The target was a TlpA family protein disulfide reductase from Leptospira.

Target sequence: MNQVRNFCFLLGILTVLSFSSTVSSEEIENVPLYTLSQERKTLYNELPNLGPGDFLILNFTSSFCIPCKEEVPRLLSLVDTWTRSGRSSGKLVLWIVFLEDTRESAQAAAKDLKIGNRAEVLYDTLNTSMRRLRFSGTPTSYVVNGDRQILFKGSGYSEENWNRMLSALGAKR

Starting nanobody sequence: QLQLVESGGGLVQAGGSMRLSCAASRNIDNIVMGWHRQAPGKQRELVAKILDDKIAYADSVKGRFTISRDNTKNTVYLQMNSLKVEDTAVYYCAADDDKPFQRYWGQGTQVTVSS

Predicted complex (target, then binder):
């Protein structure tokens, strides 16, 4: 009698724990973006170029974003140090997406941030990304892999979100 | 919880002027404030935004619209001059806050420009 009840309770607990422990990563939706050369670029056309151990950091910003002025230079430094890491790491790709900016204002902001060739600079003047991905402001960052899995989503810039992002990248310090 | 209340919309003839106001429920220092509009059957689009002295306009309204703010009244304004029928839309006030981290919207005010 107690064993049957305990088995059903344990089975119910195991089912809940199994669902919790088997939570699959959410798949990122596609977002159409534009390069500074006005070429259309989509997330889904680029993700197949990522192999095992490769990551894309997708950083949504704007020319008006105050905390992005601290966050973007730090992301650029992360890219620099990633290639100098003490072990062979996969590729780290950085996309900086300017929301509600024109090509010209995105280009000017990217120059002021000294992005250079350490990141792909993209713009999304109509802000299709915020609606499709259902985030609510800038900065917002995603880490995704070649299988379209969201490994990290962070709303806002904070040390907590930064450390969560590093953990998702498997970065060891 | 930032509440935004727009006012000043209505019917106006082409070539006319109209001023929209947006009152915020708290201090708007260091908050990006903006105006967006949505015409029937179209996506909501940015019209103008302001952060301190930094201002941006959509190309379609440059030279005709002026965004301004009065931080002592927690209010942002949109002065619309030389109005065109194409300016007909619901106009929304927006605020980008970082505590909590999200964009807030007003309920919108209708602007109808008749020929």
């Amino acid at each position: 009698m107690n064993q049957v009840r305990n088995f059903c309770f344990l089975l119910g607990i195991l089912t809940v724990l199994s669902f919790s422990s088997t939570v699959s990563s959410e798949e990122i939706e596609n977002v159409p973006l534009y390069t500074l050369s006005q070429e259309r670029k989509t997330l889904y056309n680029e993700l197949p170029n990522l192999g095992p151990g490769d990551f894309l950091i997708l950083n949504f910003t704007s020319s008006f974003c105050i905390p992005c002025k601290e966050e973007v230079p730090r992301l650029l430094s992360l890219v620099d140090t990633w290639t100098r890491s003490g072990r062979s790491s996969g590729k780290l790709v950085l996309w900086i997406v300017f929301l509600e900016d024109t090509r010209e204002s995105a280009q000017a902001a990217a120059k002021d941030l000294k992005i250079g060739n350490r990141a792909e600079v993209l713009y999304d003047t109509l802000n299709t990304s915020m609606r499709r991905l259902r985030f609510s402001g800038t900065p917002t960052s995603y880490v995704v892999n070649g299988d379209r899995q969201i490994l990290f989503k962070g709303s806002g810039y904070s040390e907590e979100n930064w450390n969560r992002m590093l953990s998702a990248l498997g970065a060891k310090r | 919880q930032l509440q935004l209340v727009e006012s000043g919309g209505g019917l106006v003839q082409a070539g006319g002027s109209m001023r929209l106001s947006c009152a915020a429920s708290r201090n708007i220092d260091n908050i990006v404030m903006g105006w967006h509009r949505q015409a029937p059957g179209k996506q909501r689009e940015l019209v103008a935004k302001i952060l301190d002295d930094k201002i941006a306009y959509a190309d379609s309204v440059k030279g005709r619209f002026t965004i301004s703010r009065d931080n002592t009244k927690n209010t942002v304004y949109l002065q619309m001059n030389s109005l065109k029928v194409e300016d007909t839309a619901v106009y929304y006030c927006a605020a980008d806050d970082d505590k909590p981290f999200q964009r807030y919207w007003g309920q919108g005010t209708q602007v109808t420009v008749s020929s």

All structures and binding effects described here were predicted from computer-built interfaces, not measured.

## Step 1: positions 49, 101 and 103

The binder bearing K to R at position 49, F to R at position 101 and R to K at position 103 was predicted to stick far worse than the reference, meaning the best design so far, here the starting one.

In the reference, K49 in CDR2 lay against target F64 and hydrogen-bonded to the backbone of target E100. In CDR3, F101 covered target T138, P139, S155 and G156, while R103 formed a salt bridge with target E100. The variant could not be placed reliably on the target, and no single replacement could be blamed.

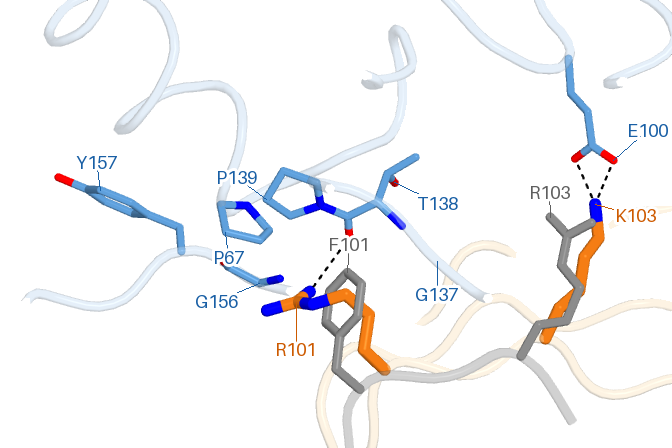
F to R at position 101 and R to K at position 103 near target E100, P139 and G156, with old side chains gray, new ones orange and target residues blue. Throughout, dashed lines are the polar contacts of just the one model drawn; the text goes by what most predictions agree on, which may be fewer bonds.

## Step 2: positions 30, 56 and 102

In the variant with N to G at position 30, A to L at position 56 and Q to R at position 102, predicted recognition of the target was better. It became the reference.

Binder positions 30 and 102 only grazed target I66 and S136, respectively, before and after. Position 56 in CDR2 stayed against target F64, and framework L46 gained contact with target E100. Leucine may have covered the aromatic ring of F64 better than the small alanine, although its contribution was not isolated.

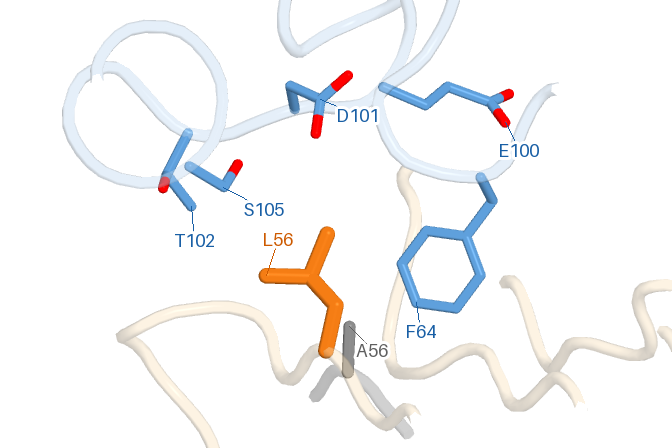
A to L at position 56, with target F64, E100 and S105.

## Step 3: positions 30, 55, 98 and 103

Relative to the reference, G to D at position 30, I to V at position 55, D to R at position 98 and R to N at position 103 made a much poorer predicted binder.

No dependable bound structure emerged. Of the replaced residues, only R103 had engaged the target closely. A short, neutral asparagine could not reproduce its salt bridge with target E100, a plausible contributor to the loss.

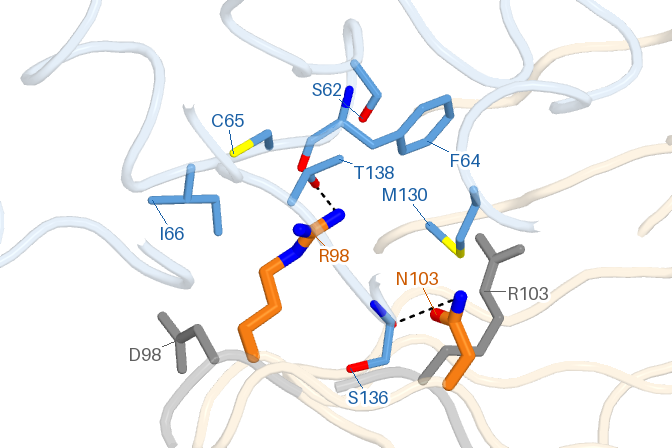
R to N at position 103 and D to R at position 98, with target F64, I66 and S136.

## Step 4: position 103

In this model, R to Y at position 103 appeared to leave the nanobody far worse at binding the target.

The arginine had paired with target E100 and shared a backbone hydrogen bond with target S136, whereas the tyrosine variant found no convincing placement. Because the replacement came alone, it showed that this side chain mattered, probably by bringing a positive charge to the acidic E100.

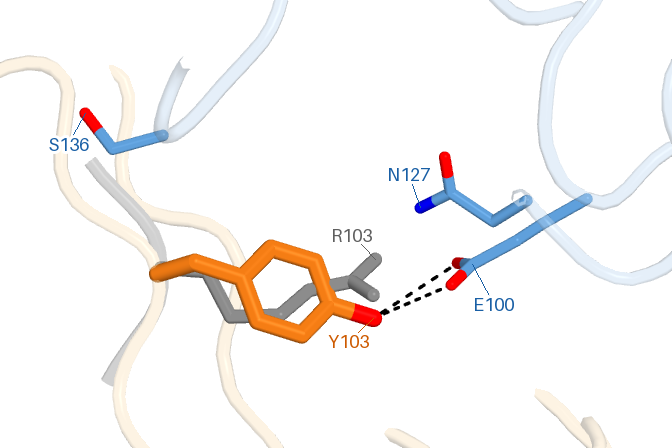
R to Y at position 103, with target E100, N127 and S136.

## Step 5: positions 55, 98 and 103

The binder bearing I to T at position 55, D to Q at position 98 and R to Y at position 103 was predicted to stick less well than the reference.

Binder Y103 kept the backbone bond to target S136 and met target E100 through packing and a hydrogen bond instead of a salt bridge. Position 55 still only brushed target F64. Where binder D98 had skimmed target P67, Q98 hydrogen-bonded to the backbone of target F64 and I66 and rested against C65, I66 and P67. These contacts may explain why the loss was milder than with Y103 alone.

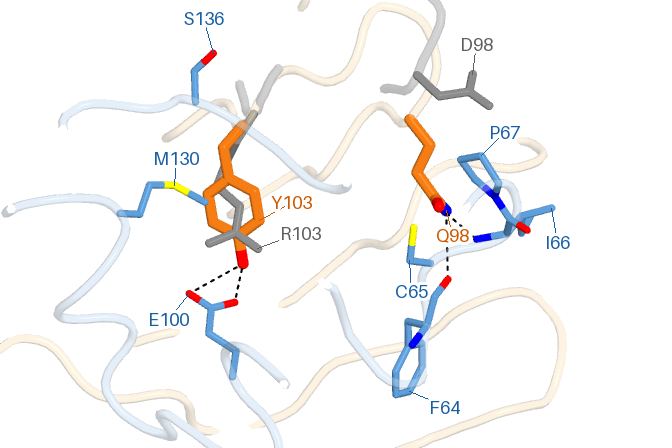
D to Q at position 98 and R to Y at position 103, with target F64, I66, P67 and E100.

## Step 6: position 101

In the variant with F to H at position 101, predicted recognition was intact but no better, so the reference stayed.

Like phenylalanine, histidine lay against target P139, S155 and G156. It also reached target G137 and T138 and hydrogen-bonded to the backbone of T138 and P139. The cost of stripping water from a polar ring may have cancelled these gains.

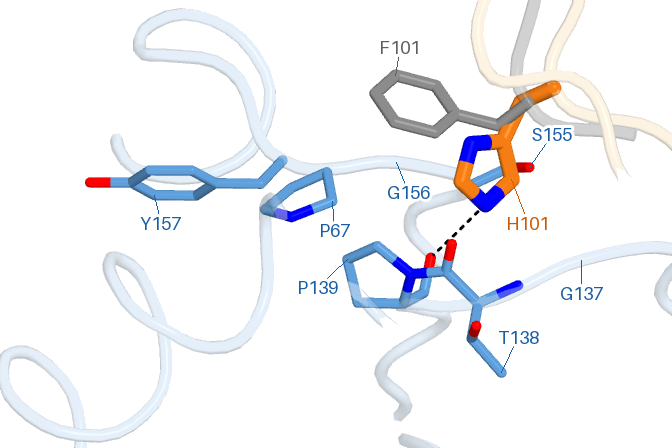
F to H at position 101, with target G137, T138, P139 and G156.

## Step 7: position 56

Relative to the reference, L to V at position 56 made the nanobody a poorer predicted binder.

Valine still met target F64 and also touched target S105. Binder K49 traded its backbone hydrogen bond with target E100 for a salt bridge, and binder K54 settled against target S63. These additions did not yield a net gain, perhaps because leucine's longer reach fitted F64 better.

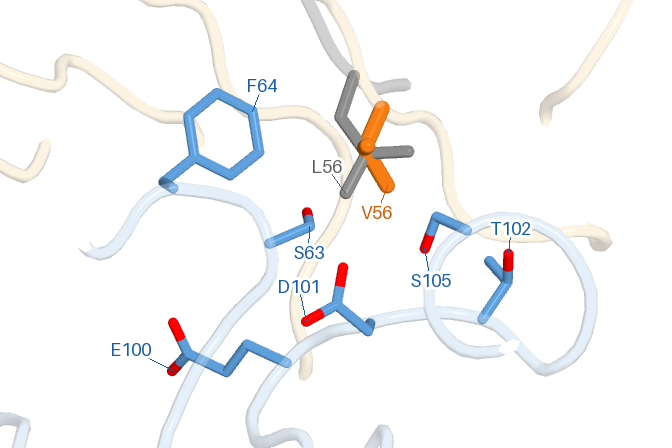
L to V at position 56, with target S63, F64, E100 and S105.

## Step 8: positions 28, 33, 55 and 103

In this model, I to V at position 28, M to V at position 33, I to T at position 55 and R to Y at position 103 appeared to leave binding far weaker.

The complex could not be modelled with confidence. Binder I28 and M33 in CDR1 had made no lasting target contact, and I55 very little. Losing R103 could have been enough, as in step 4, and this variant lacked the Q98 of step 5.

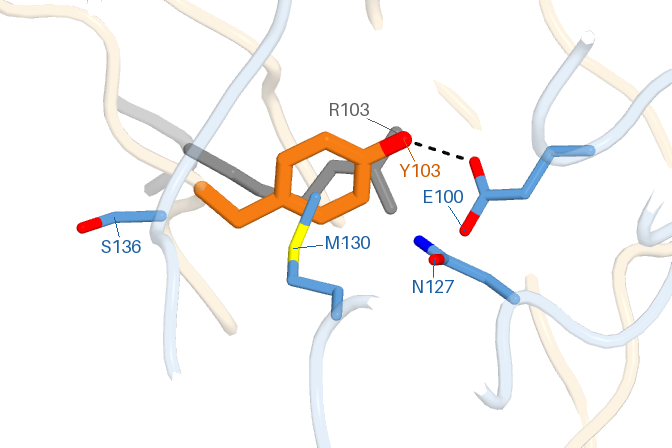
R to Y at position 103, with target E100, M130 and S136.

## Step 9: position 54

The binder bearing K to F at position 54 was expected to stick far worse than the reference.

K54 in CDR2 had hydrogen-bonded to the backbone of target S63 while lying along target F64. A phenylalanine might seem a natural partner for another aromatic ring, but its side chain is rigid and cannot donate that bond. Either feature could have mattered, since the variant gave no trustworthy complex to inspect.

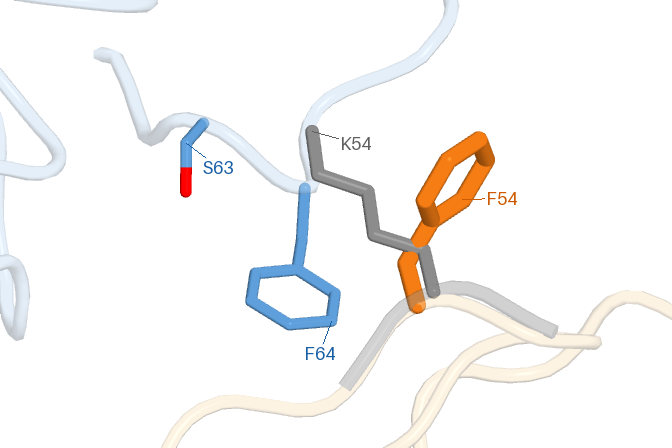
K to F at position 54, with target S63 and F64.

## Step 10: position 101

In the variant with F to I at position 101, computed recognition was better, and it became the reference.

Isoleucine kept the contacts with target P139 and G156, gave up S155 and added G137. A compact, branched hydrophobic side chain probably suited this glycine and proline surface better than the flat ring of either phenylalanine or histidine.

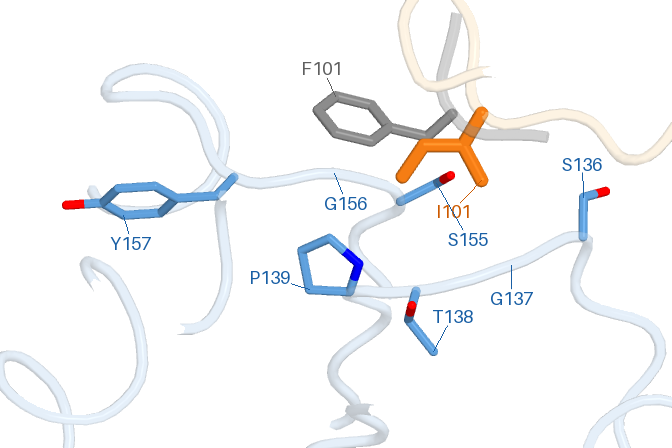
F to I at position 101, with target G137, P139, S155 and G156.

## Step 11: positions 33, 96 and 101

Relative to the reference, M to V at position 33, D to R at position 96 and I to F at position 101 made a much poorer predicted binder.

Its placement on the target was uncertain. Restoring F101 undid the previous gain, but earlier designs had docked with that residue. Binder M33 and D96 had no persistent target contacts, so replacing one or both may have disturbed the nanobody's own loops.

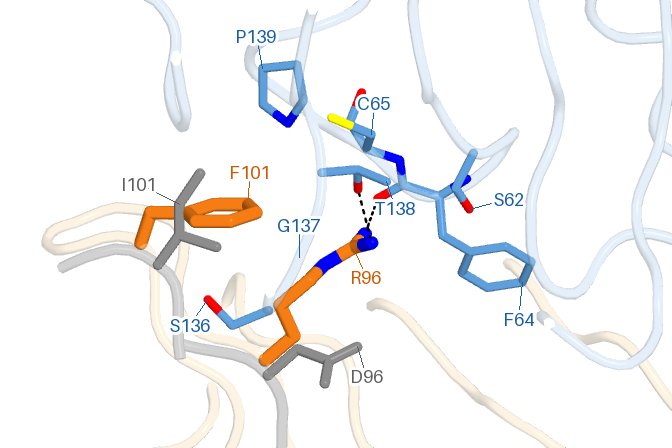
I to F at position 101 and D to R at position 96, with target F64, G137 and P139.

## Step 12: position 55

In this model, I to T at position 55 appeared to leave the nanobody no better or worse at binding, and it was not kept.

Both side chains made only glancing contact with target F64. This tolerance suggested that Q98, rather than T55, had softened the loss in step 5.

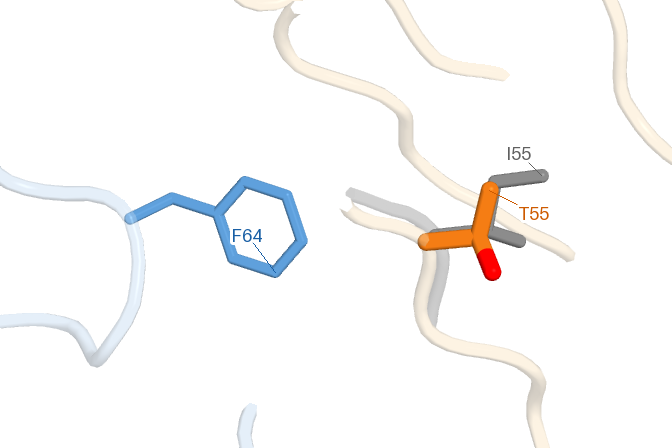
I to T at position 55, with target F64.

## Step 13: positions 49, 56 and 102

The binder bearing K to H at position 49, L to W at position 56 and R to L at position 102 was predicted to stick far worse than the reference.

Binder K49 and L56 had both pressed on target F64, with K49 also hydrogen-bonding to target S62 and the E100 backbone. Binder R102 had been peripheral. Histidine may have been too short or tryptophan too bulky, but no reliable structure was available to check.

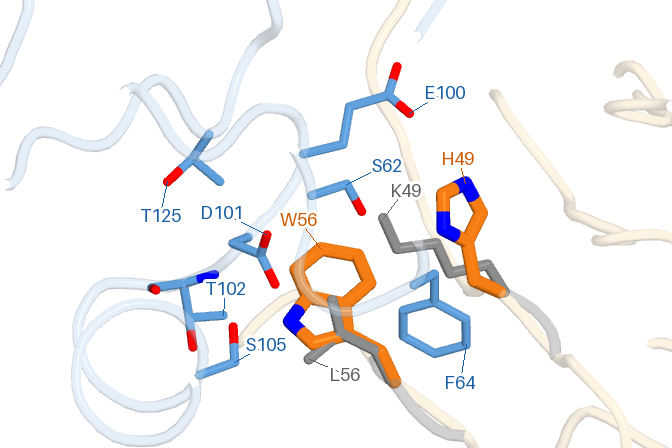
K to H at position 49 and L to W at position 56, overlaid on the reference's pose, with target S62, F64 and E100.

## Step 14: positions 33, 55, 99 and 103

In the variant with M to V at position 33, I to T at position 55, K to Y at position 99 and R to Y at position 103, predicted recognition was far poorer.

No clear binding arrangement emerged. Binder M33, I55 and K99 had made little or no target contact, so the lost salt bridge between R103 and target E100 was again the likeliest cause, though perhaps not the only one.

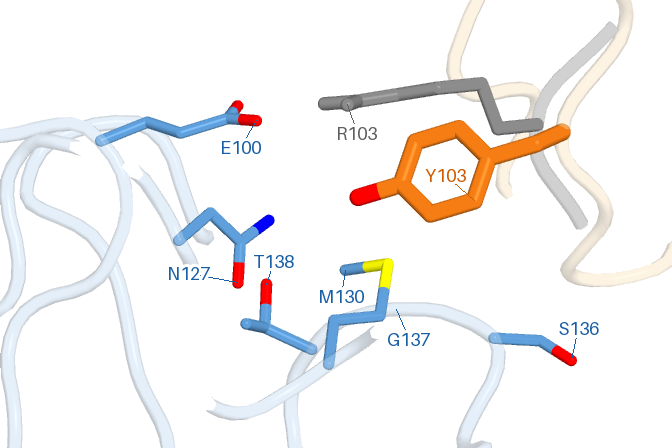
R to Y at position 103, overlaid on the reference's pose, with target E100, M130 and S136.

## Step 15: position 96

Relative to the reference, D to F at position 96 made the nanobody a far poorer predicted binder.

The aspartate had no stable target contact, and phenylalanine merely grazed target E100. Binder I101 and R103 even gained contacts, with target T138 and M130 respectively. The contacts did not explain the loss. Together with step 11, it hinted that D96 helped to shape CDR3.

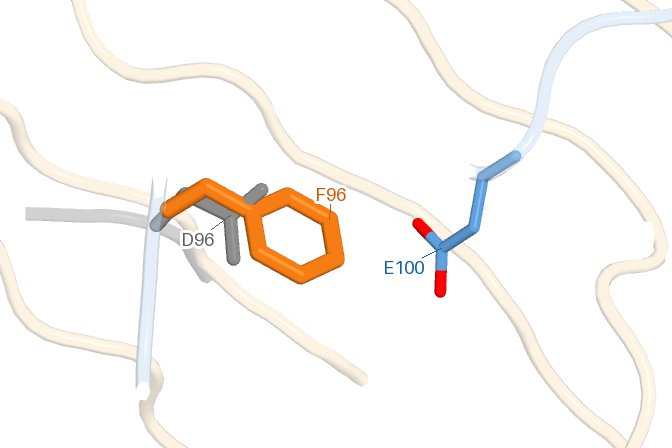
D to F at position 96, with target E100.

## Step 16: position 102

In this model, R to L at position 102 appeared to leave binding about the same, and the reference stayed.

Either residue scarcely reached target S136, so the charge seemed dispensable. This pointed to binder position 49, 56 or both as the source of the loss in step 13.

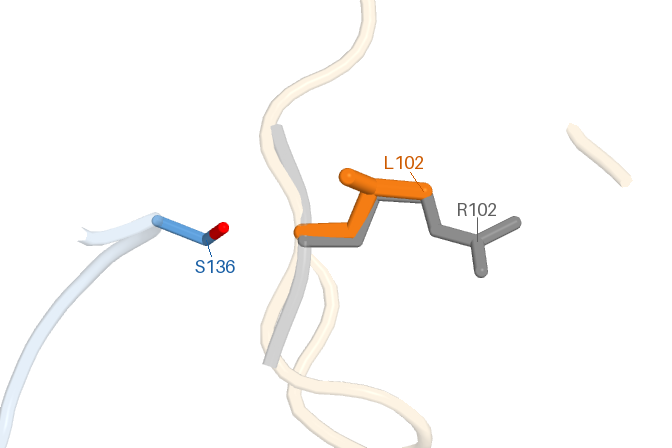
R to L at position 102, with target S136.

## Step 17: positions 31, 53, 98 and 99

The binder bearing I to Y at position 31, D to T at position 53, D to Q at position 98 and K to R at position 99 was predicted to stick better than the reference, and took its place.

None of the old residues had touched the target consistently, nor did Y31 or T53. Binder R99 brushed target P67 and E70. Binder Q98, as in step 5, hydrogen-bonded to the backbone of target F64 and I66 and lay against C65 and P67. Elsewhere, binder I101 gained target T138, while binder D96 came near the like-charged target E100. Glutamine is longer than aspartate and can donate hydrogen bonds, making it the likeliest contributor, but it was never tested alone.

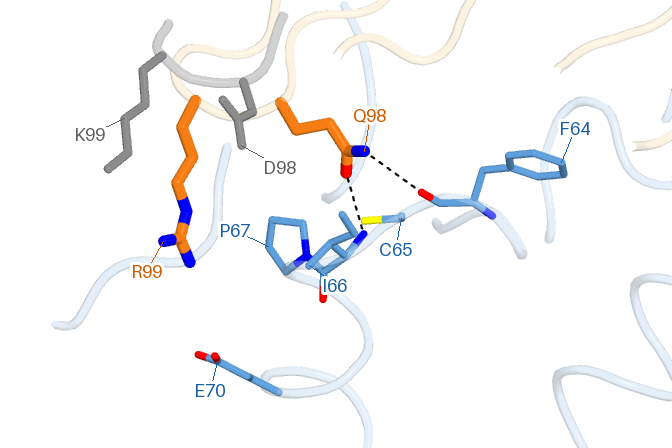
D to Q at position 98 and K to R at position 99, with target F64, C65, I66, P67 and E70.

## What the predictions favored

The design from step 17 was the best overall, with far better predicted binding than the start. It carried G30, L56 and R102 from step 2, I101 from step 10, and Y31, T53, Q98 and R99 from step 17.

Final sequence: QLQLVESGGGLVQAGGSMRLSCAASRNIDGYVMGWHRQAPGKQRELVAKILDTKILYADSVKGRFTISRDNTKNTVYLQMNSLKVEDTAVYYCAADDQRPIRRYWGQGTQVTVSS

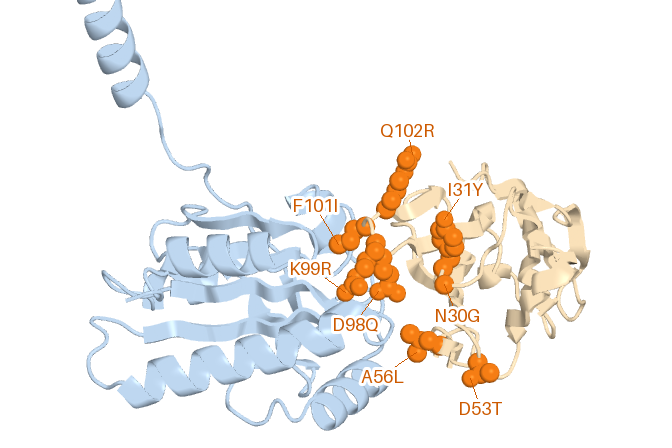
The whole final complex, with the target pale blue, the binder pale orange and side chains that differ from the start as orange spheres.

The predictions favored a binder that surrounded target F64, here with V32, K49, L51, K54 and L56. Leucine suited position 56 better than valine, while the lysines combined packing with hydrogen bonds to target S62 and the backbone of S63 and E100. In CDR3, they favored arginine at 103 to pair with target E100, a branched hydrophobic residue at 101 against target G137, P139 and G156, and probably glutamine at 98 to reach the backbone of target F64 and I66.

Binder positions 55 and 102 tolerated the replacements tried singly. The changes to avoid were giving up R103, placing phenylalanine at 54, and putting a bulky residue in place of D96, despite its lack of an evident partner on the target. Replacing K49 or placing tryptophan at 56 also looked risky, although those were tested only in combination.